# Side-chain replacements in a minibinder for an ABM domain-containing protein

The target was an ABM domain-containing protein from Streptomyces: MTIMTISTSAGPITVDTTEPVAGLHVYEIPADVSPLSEYRWILAHHEGRALAAFKSFDDATKAANAVSTYADWSRNAMTAANEISFGGNAERFGFQLMAHGGQHPNA

The starting minibinder was: DPERDSIFGHPSEFAYRVLRFARRLLRRGEISPEAAARVFARVAEALDRAERRYGPERRRRYARKLARD

Predicted complex (target, then binder):
């Protein structure tokens, strides 16, 4: 269990996270913070950069495992992103996230 | 800051790239029609959400690209 501070439109909040893959965390945005969204389960890099939002904990956890090998997620977020891009895997990576029920965290 | 929460950039571009990739996999027989349909539905939803947040310009642009591909 790891605590993270995330920024919201109502200010920073703290959330409890799980870490199904080293460097990737799953947490829920409380419903009172985001009442209009079905996608309140976030898969995020340990520095706080979100990968995708999901409808359930199970979806987010499965997605984390599905993308575990696309980068060394223990490195900083930019290095991980560059590893995926330079490896030619950006579209496949995004496909895996959406195939497991994910949406862009800002969409 | 708008893309601070994602490593993929703009939500519409993300959805478009995923759609193109999924269509390619479907054409190659590498995913089932059922798996492709789930992703297509998520892409459609993502584009609708992006339109509500950022306006319709990007949705029309990517819709035209998808029609060609």
């Amino acid at each position: 269990m790891t605590i993270m501070t995330i920024s919201t439109s109502a200010g920073p909040i703290t959330v409890d996270t799980t870490e199904p893959v080293a460097g990737l965390h799953v947490y829920e945005i409380p419903a009172d913070v985001s009442p209009l969204s079905e996608y309140r389960w976030i898969l995020a890099h340990h520095e706080g950069r979100a990968l995708a939002a999901f409808k359930s904990f199970d979806d987010a956890t499965k997605a984390a495992n599905a993308v575990s090998t696309y980068a060394d997620w223990s490195r900083n977020a930019m290095t991980a992103a560059n590893e995926i891009s330079f490896g030619g895997n950006a579209e496949r990576f995004g496909f895996q996230l959406m195939a497991h029920g994910g949406q862009h965290p800002n969409a | 800051d708008p893309e601070r929460d994602s490593i993929f950039g703009h939500p519409s571009e993300f959805a478009y790239r995923v759609l193109r990739f999924a269509r390619r996999l479907l054409r190659r027989g590498e995913i089932s029609p059922e798996a492709a349909a789930r992703v297509f539905a998520r892409v459609a939803e993502a584009l609708d959400r992006a339109e509500r947040r950022y306006g319709p310009e990007r949705r029309r642009r990517y819709a035209r690209k998808l029609a060609r591909d």

All structures and binding effects described here were predicted by computation, and none was measured.

## Asp5 to Leu, Pro11 to Asn, Phe21 to Asn and Val39 to Tyr

This variant came out far behind the starting design in the prediction. The binder's Asp5 had paired its backbone with target Ala50, and Pro11 had rested on target His104. Phe21 and Val39, from the binder's first and second helices, had both met target Phe95. The variant could not be placed reliably, and no single replacement could be blamed.

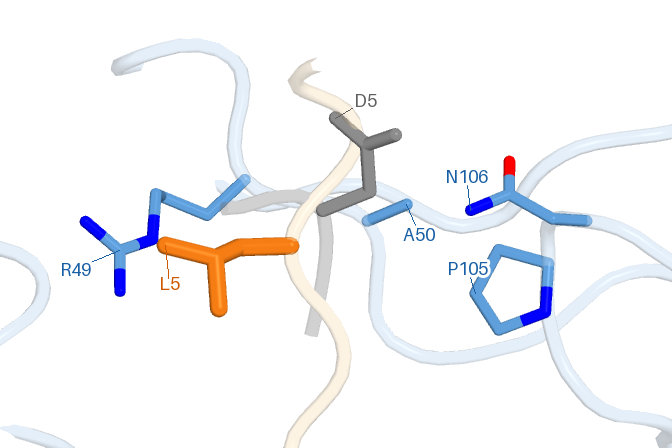
Asp5 to Leu, with the old side chain gray, the new one orange, and target Arg49, Ala50, Pro105 and Asn106 blue. Throughout, dashed lines are the polar contacts of just the one model drawn; only those that persist from model to model count as bonds in the text.

## Ile31 to Trp and Arg53 to Gln

The pair fell far behind the starting design, still the current lead. Ile31, in a binder loop, had leaned on target Phe95, while Arg53 in the second helix had hydrogen-bonded to the backbone of target Asn106. No dependable complex emerged, leaving both crowding by tryptophan and loss of that bond as possible causes.

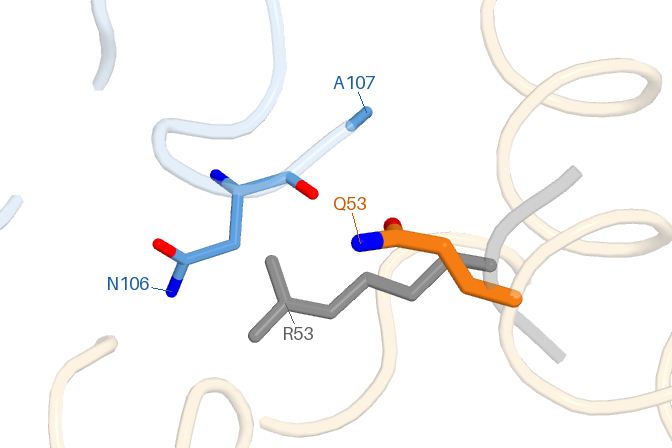
Arg53 to Gln beside target Asn106 and Ala107.

## Glu45 to Arg

Arginine at position 45 came out behind in the prediction. The glutamate, on the second helix, had hydrogen-bonded to target Tyr39 and Gln103 despite lying near the like charge of target Glu38. Reversing the charge might have relieved repulsion, but perhaps cost those bonds. The variant's placement was too uncertain to tell.

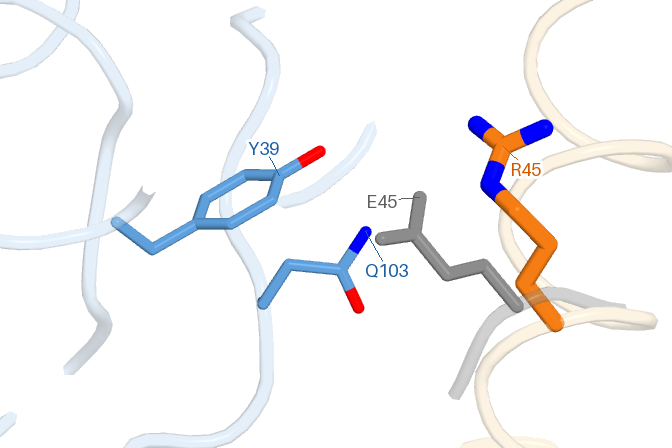
Glu45 to Arg with target Tyr39 and Gln103.

## Arg17 to His, Val18 to Leu, Phe21 to His and Arg42 to Thr

The prediction put this combination behind the current lead. The first three binder residues had lined the target helix from Glu91 to Met98, with Arg17 forming a salt bridge to Glu91. Binder Arg42 had bonded to the backbone of target Met98. Much of one surface changed at once, and no trustworthy arrangement showed which change mattered.

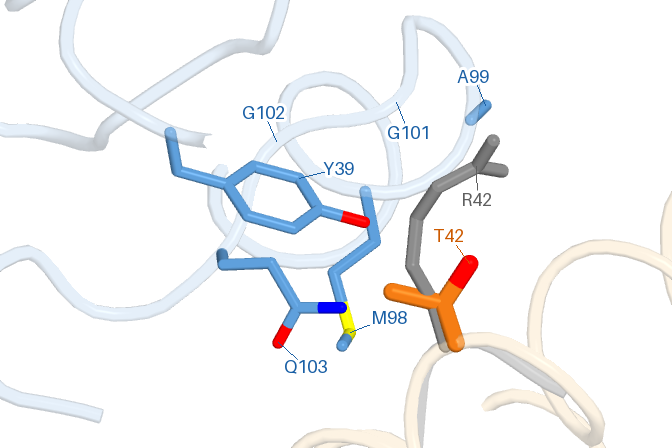
Arg42 to Thr near target Tyr39, Met98, Gly101 and Gln103.

## Pro11 to Leu

Leucine at position 11 finished level with the current lead. It kept proline's contact with target His104 and also reached Ala107, while the binder's first three residues gained contacts of their own. This site early in the first helix seemed to tolerate a larger nonpolar group, but the replacement was not kept.

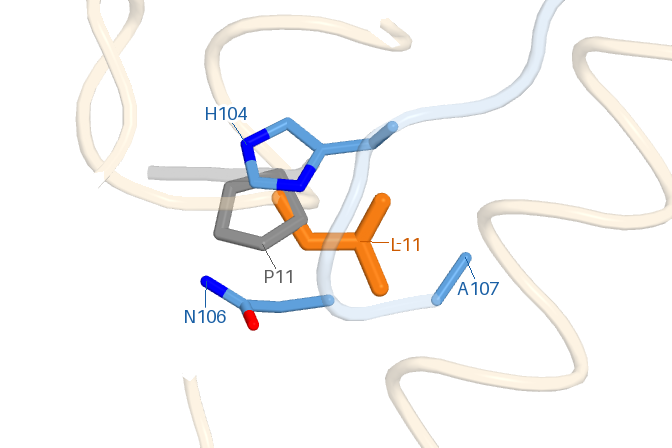
Pro11 to Leu beside target His104, Asn106 and Ala107.

## Phe21 to Leu and Arg42 to Ala

These replacements left the prediction about unchanged and were set aside. Leu21 covered target Glu91, Arg92 and Phe95 as phenylalanine had, suggesting that an aromatic ring was unnecessary. Ala42 lost arginine's hydrogen bond to target Met98 but still touched that residue, and binder Val43 now met it too.

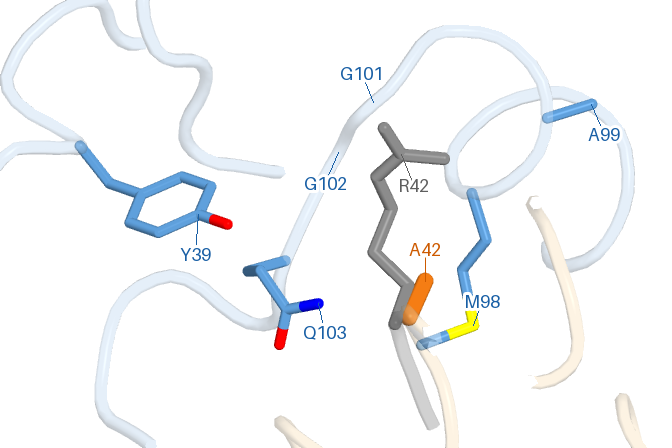
Arg42 to Ala among target Tyr39, Met98, Gly101 and Gln103.

## Arg42 to Ala and Ala46 to Ser

This variant came out ahead in the prediction and became the current lead. On the second helix, Ala42 retained only its backbone hydrogen bond to target Gln103, and Ser46, like the alanine before it, merely grazed the target. Binder Val43 gained contact with target Met98, and binder Arg49 bonded to target Gln103. The helix may have settled more favorably, though neither replacement was tested alone.

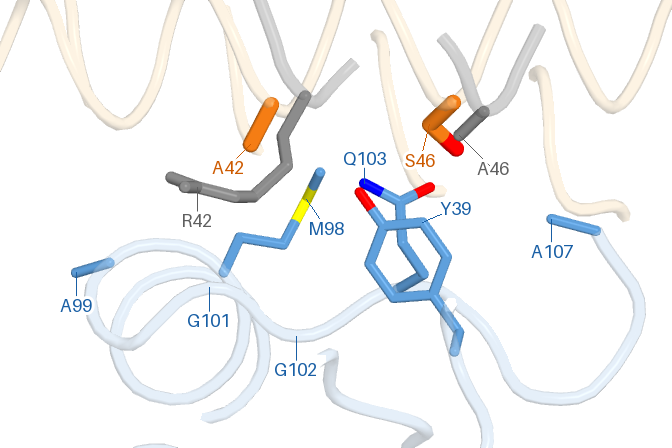
Arg42 to Ala and Ala46 to Ser facing target Met98, Gln103 and Ala107.

## Ala22 to Lys and Arg49 to Glu

Together these landed far behind the new lead, with no reliable bound structure. Binder Ala22 had sat against target Phe95, a nonpolar site likely to suit a long, charged lysine poorly. Binder Arg49 had touched target Tyr39 and Ala107 and bonded to Gln103, contacts a shorter, acidic residue might not keep. Either replacement could have been responsible.

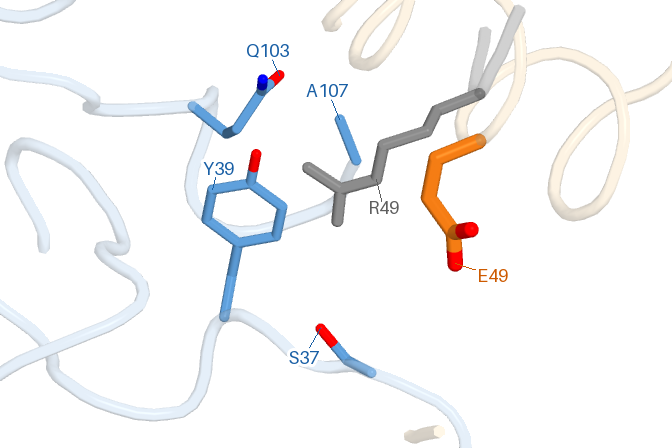
Binder Arg49 to Glu with target Ser37, Tyr39, Gln103 and Ala107.

## Asp5 to Tyr, Ile7 to Leu, Arg17 to Lys and Arg53 to Gly

In the prediction, this set came out behind. In the binder's opening loop, Tyr5 paired its backbone with target Ala50, and Leu7 met target Leu51 and Trp73 where isoleucine had met Ala81 and Phe93. Lys17 lost the salt bridge to target Glu91, although binder Arg24 formed one instead. Gly53 gave up the bond to target Asn106. These effects could not be separated.

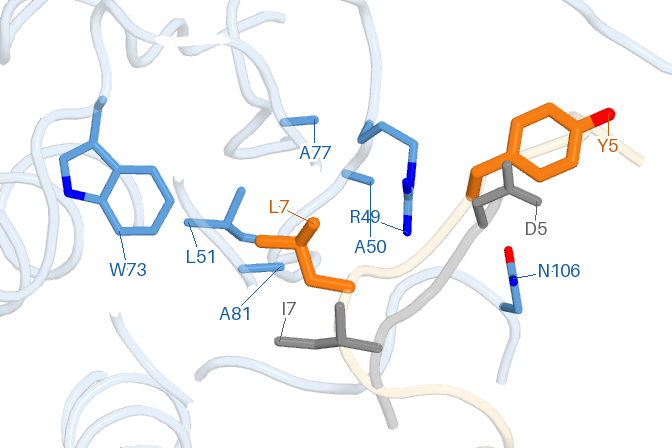
Ile7 to Leu and Asp5 to Tyr, with the old binder overlaid on the new pose, near target Ala50, Leu51, Trp73 and Ala81.

## Phe14 to Trp

Tryptophan at position 14 drew even with the current lead and was not retained. From the first helix, it preserved contacts with target Gly94, Met98 and His104 and added Leu97 and Gln103, while binder Pro11 slipped off target Asn106. There seemed to be room for the larger ring, but it brought no predicted advantage.

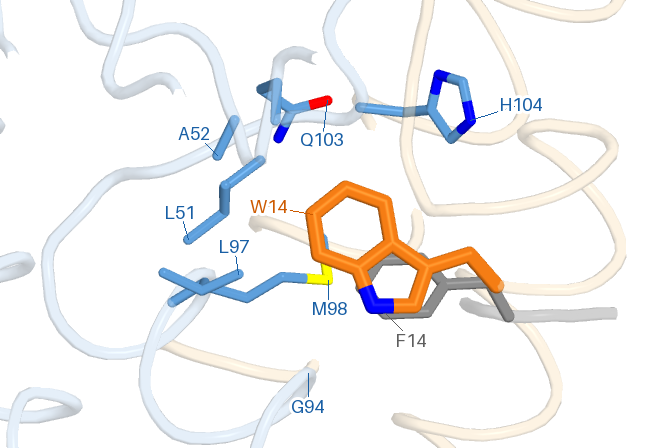
Phe14 to Trp against target Gly94, Leu97, Met98, Gln103 and His104.

## Ile31 to Asp

With aspartate at position 31, the design came out ahead and became the current lead. Both old and new loop residues touched target Phe95. Elsewhere, binder Ser6 gained a hydrogen bond to the backbone of target Ala50, and binder Arg49 lost its bond to target Gln103. A carboxylate is an unlikely partner for a phenyl ring, and the contacts did not explain the gain.

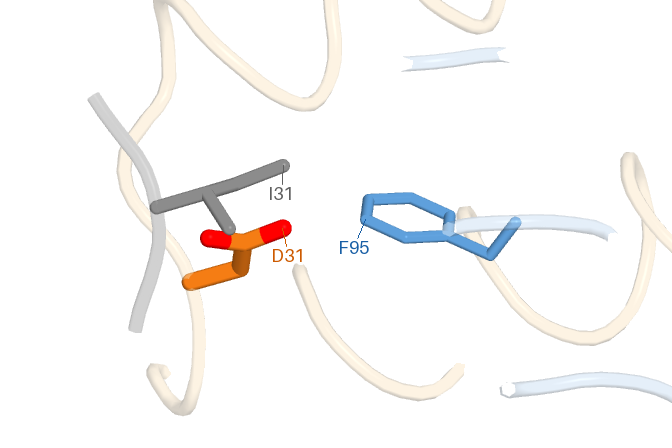
Ile31 to Asp beside target Phe95.

## Val39 to Tyr

On its own, Val39 to Tyr fell far behind in the prediction. Valine had fitted against target Phe95, Met98 and Ala99, whereas tyrosine no longer touched Met98. Binder Arg17 also lost its salt bridge with target Glu91 to binder Arg24, and Asp31 left target Phe95. The bulky ring probably disturbed the seating of the binder's helices.

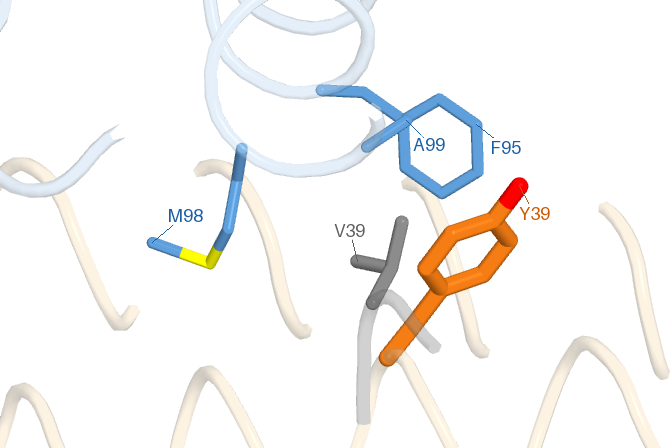
Val39 to Tyr against target Phe95, Met98 and Ala99.

## Arg53 to Leu

Leucine at position 53 came out far behind the current lead. It touched target Ala107, but its side chain could not reproduce arginine's hydrogen bond to the backbone of target Asn106. The binder's first two residues also lost contacts with target Ser34 and Ala10. Arginine's long polar reach appeared important, consistent with the setbacks of the variants carrying glutamine or glycine there.

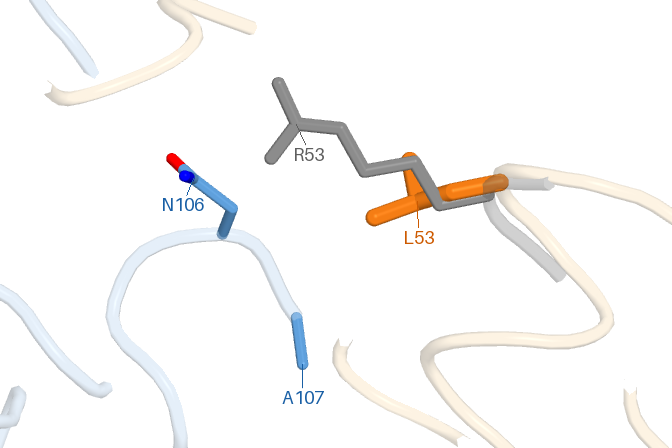
Arg53 to Leu near target Asn106 and Ala107.

## Glu45 to Asp

Shortening Glu45 to Asp made little difference to the prediction, and glutamate stayed. Aspartate kept the hydrogen bond to target Tyr39 but no longer lay against it, and binder Tyr54 lost a bond to target Asn106. Set beside the arginine variant, this suggested that accepting a hydrogen bond mattered more here than side-chain packing.

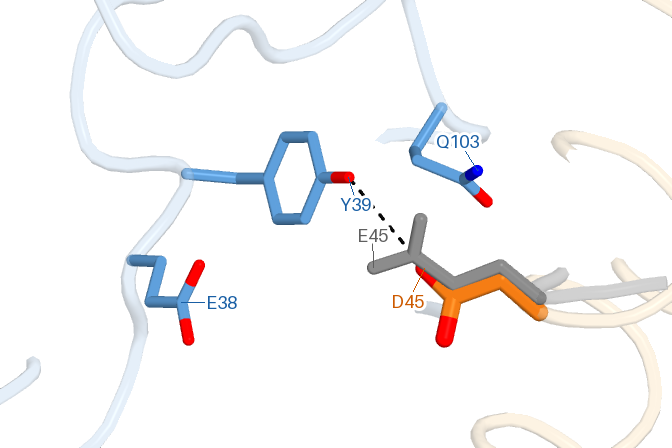
Glu45 to Asp with target Glu38, Tyr39 and Gln103.

## Asp5 to Phe, Glu30 to Gln, Val39 to Glu and Arg49 to Leu

The four replacements ended far behind, without a credible bound arrangement. Binder Glu30 had made no lasting contact, and Asp5 had used its backbone to meet target Ala50. Likelier causes were a charge at position 39, facing nonpolar target Phe95, Met98 and Ala99, or loss of binder Arg49's bond to the backbone of target Ala107. Neither was isolated.

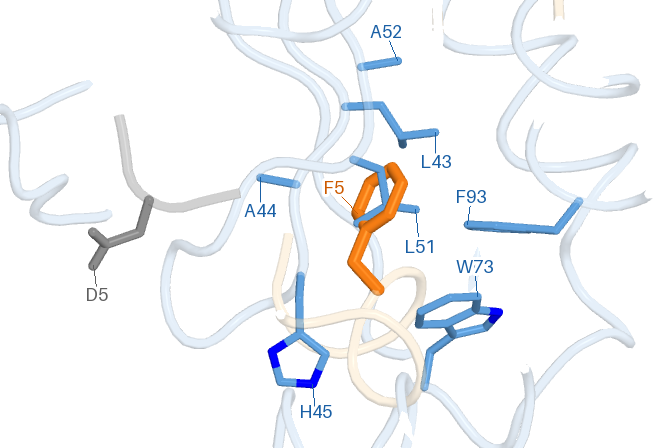
Asp5 to Phe, with the variant overlaid on the earlier design's pose, near target Leu51, Trp73 and Phe93.

## Ile7 to Thr

The prediction placed Ile7 to Thr far behind the current lead. Isoleucine had nestled against target Arg49, Leu51 and Phe93 while pairing its backbone with Ala50. Threonine is similarly branched but smaller and polar, and the variant had no well-defined position on the target. The opening loop had probably lost a hydrophobic anchor.

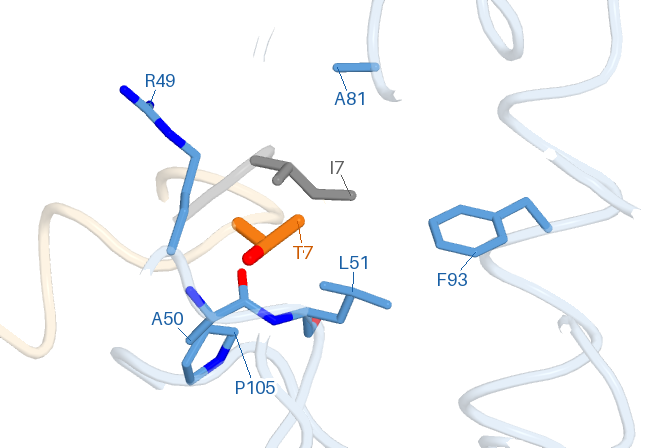
Ile7 to Thr, with the variant overlaid on the earlier design's pose, beside target Arg49, Ala50, Leu51 and Phe93.

## Arg4 to Phe

Phenylalanine at position 4 came out ahead in the prediction and was carried forward. Arginine, in the opening loop, had touched target Ile29 and bonded to the backbone of target Pro105. Phenylalanine gave up that bond but spread across target Ile6, Thr8 and Ile29, keeping its own backbone bond to Asn106. This largely nonpolar patch apparently suited a ring better than a charge.

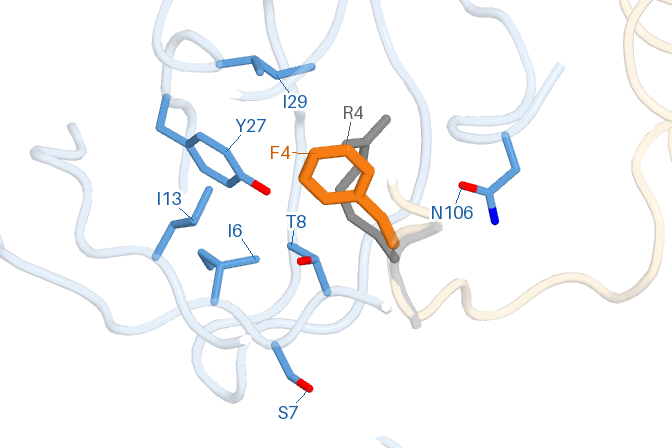
Arg4 to Phe among target Ile6, Thr8, Ile29 and Asn106.

## Asp1 to Ser, Ala35 to Leu, Ala42 to Met and Leu66 to Tyr

This combination moved ahead, and all four replacements entered the current lead. Ser1 hydrogen-bonded to target Ser34, where aspartate had only brushed Pro35. Leu35 pressed on target Phe95, which alanine had scarcely reached. Met42 extended beyond target Met98 to Gly101, Gly102 and Gln103, while position 66 in the third helix still made no steady contact. Fuller packing along the second helix plausibly helped, but the credit belonged to the group.

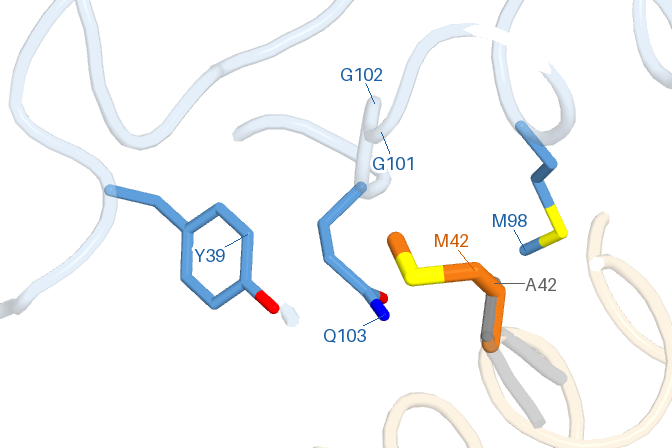
Ala42 to Met along target Met98, Gly101, Gly102 and Gln103.

## Glu3 to Asp, Ser6 to Thr, Phe8 to Leu and Met42 to Ala

The variant came out on a par with the current lead and was not adopted. Asp3 and Thr6 preserved the opening loop's hydrogen bonds to target Ser9, Arg49 and Ala50. Leu8 touched target His104 in place of Phe93 and Leu97, and Ala42 surrendered methionine's extra reach. New contacts from binder Ile7 to target Trp73 and binder Tyr54 to target Asn106 may have compensated.

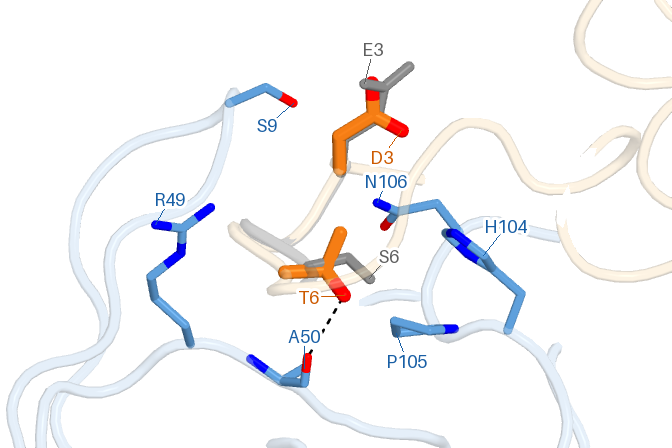
Ser6 to Thr and Glu3 to Asp with target Ser9, Arg49, Ala50 and Asn106.

## The final design and what the target favors

The best design overall came out far ahead of the start in the prediction. It carried Asp1 to Ser, Arg4 to Phe, Ile31 to Asp, Ala35 to Leu, Arg42 to Met (by way of alanine), Ala46 to Ser and Leu66 to Tyr.

Its sequence was: SPEFDSIFGHPSEFAYRVLRFARRLLRRGEDSPELAARVFAMVAESLDRAERRYGPERRRRYARKYARD

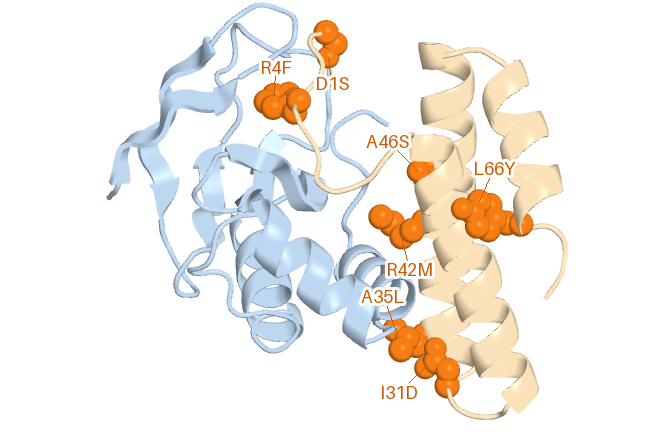
The final complex, with the target pale blue, the binder pale orange and side chains that differ from the start as orange spheres.

The predictions favored an opening loop that paired its backbone with target Ser9 and Ala50 and supplied hydrophobic anchors: Phe4 for target Ile6 and Ile29, and Ile7 for target Leu51 and Phe93. Around target Phe95 and Met98, they favored a nonpolar binder face built from Phe14, Val18, Phe21, Ala22, Leu25, Leu35, Val39 and Val43. Position 14 accepted a larger ring and position 42 varied widely, but position 39 did best with compact valine. Aspartate outperformed isoleucine at position 31 for reasons that remained unclear.

At the margins, the favored designs kept binder Arg17 against target Glu91, an acid at position 45 for target Tyr39, and binder Arg49 and Arg53 for the backbone of target Ala107 and Asn106. Single replacements gave the clearest warnings, against threonine at binder position 7, tyrosine at 39, arginine at 45 and leucine at 53.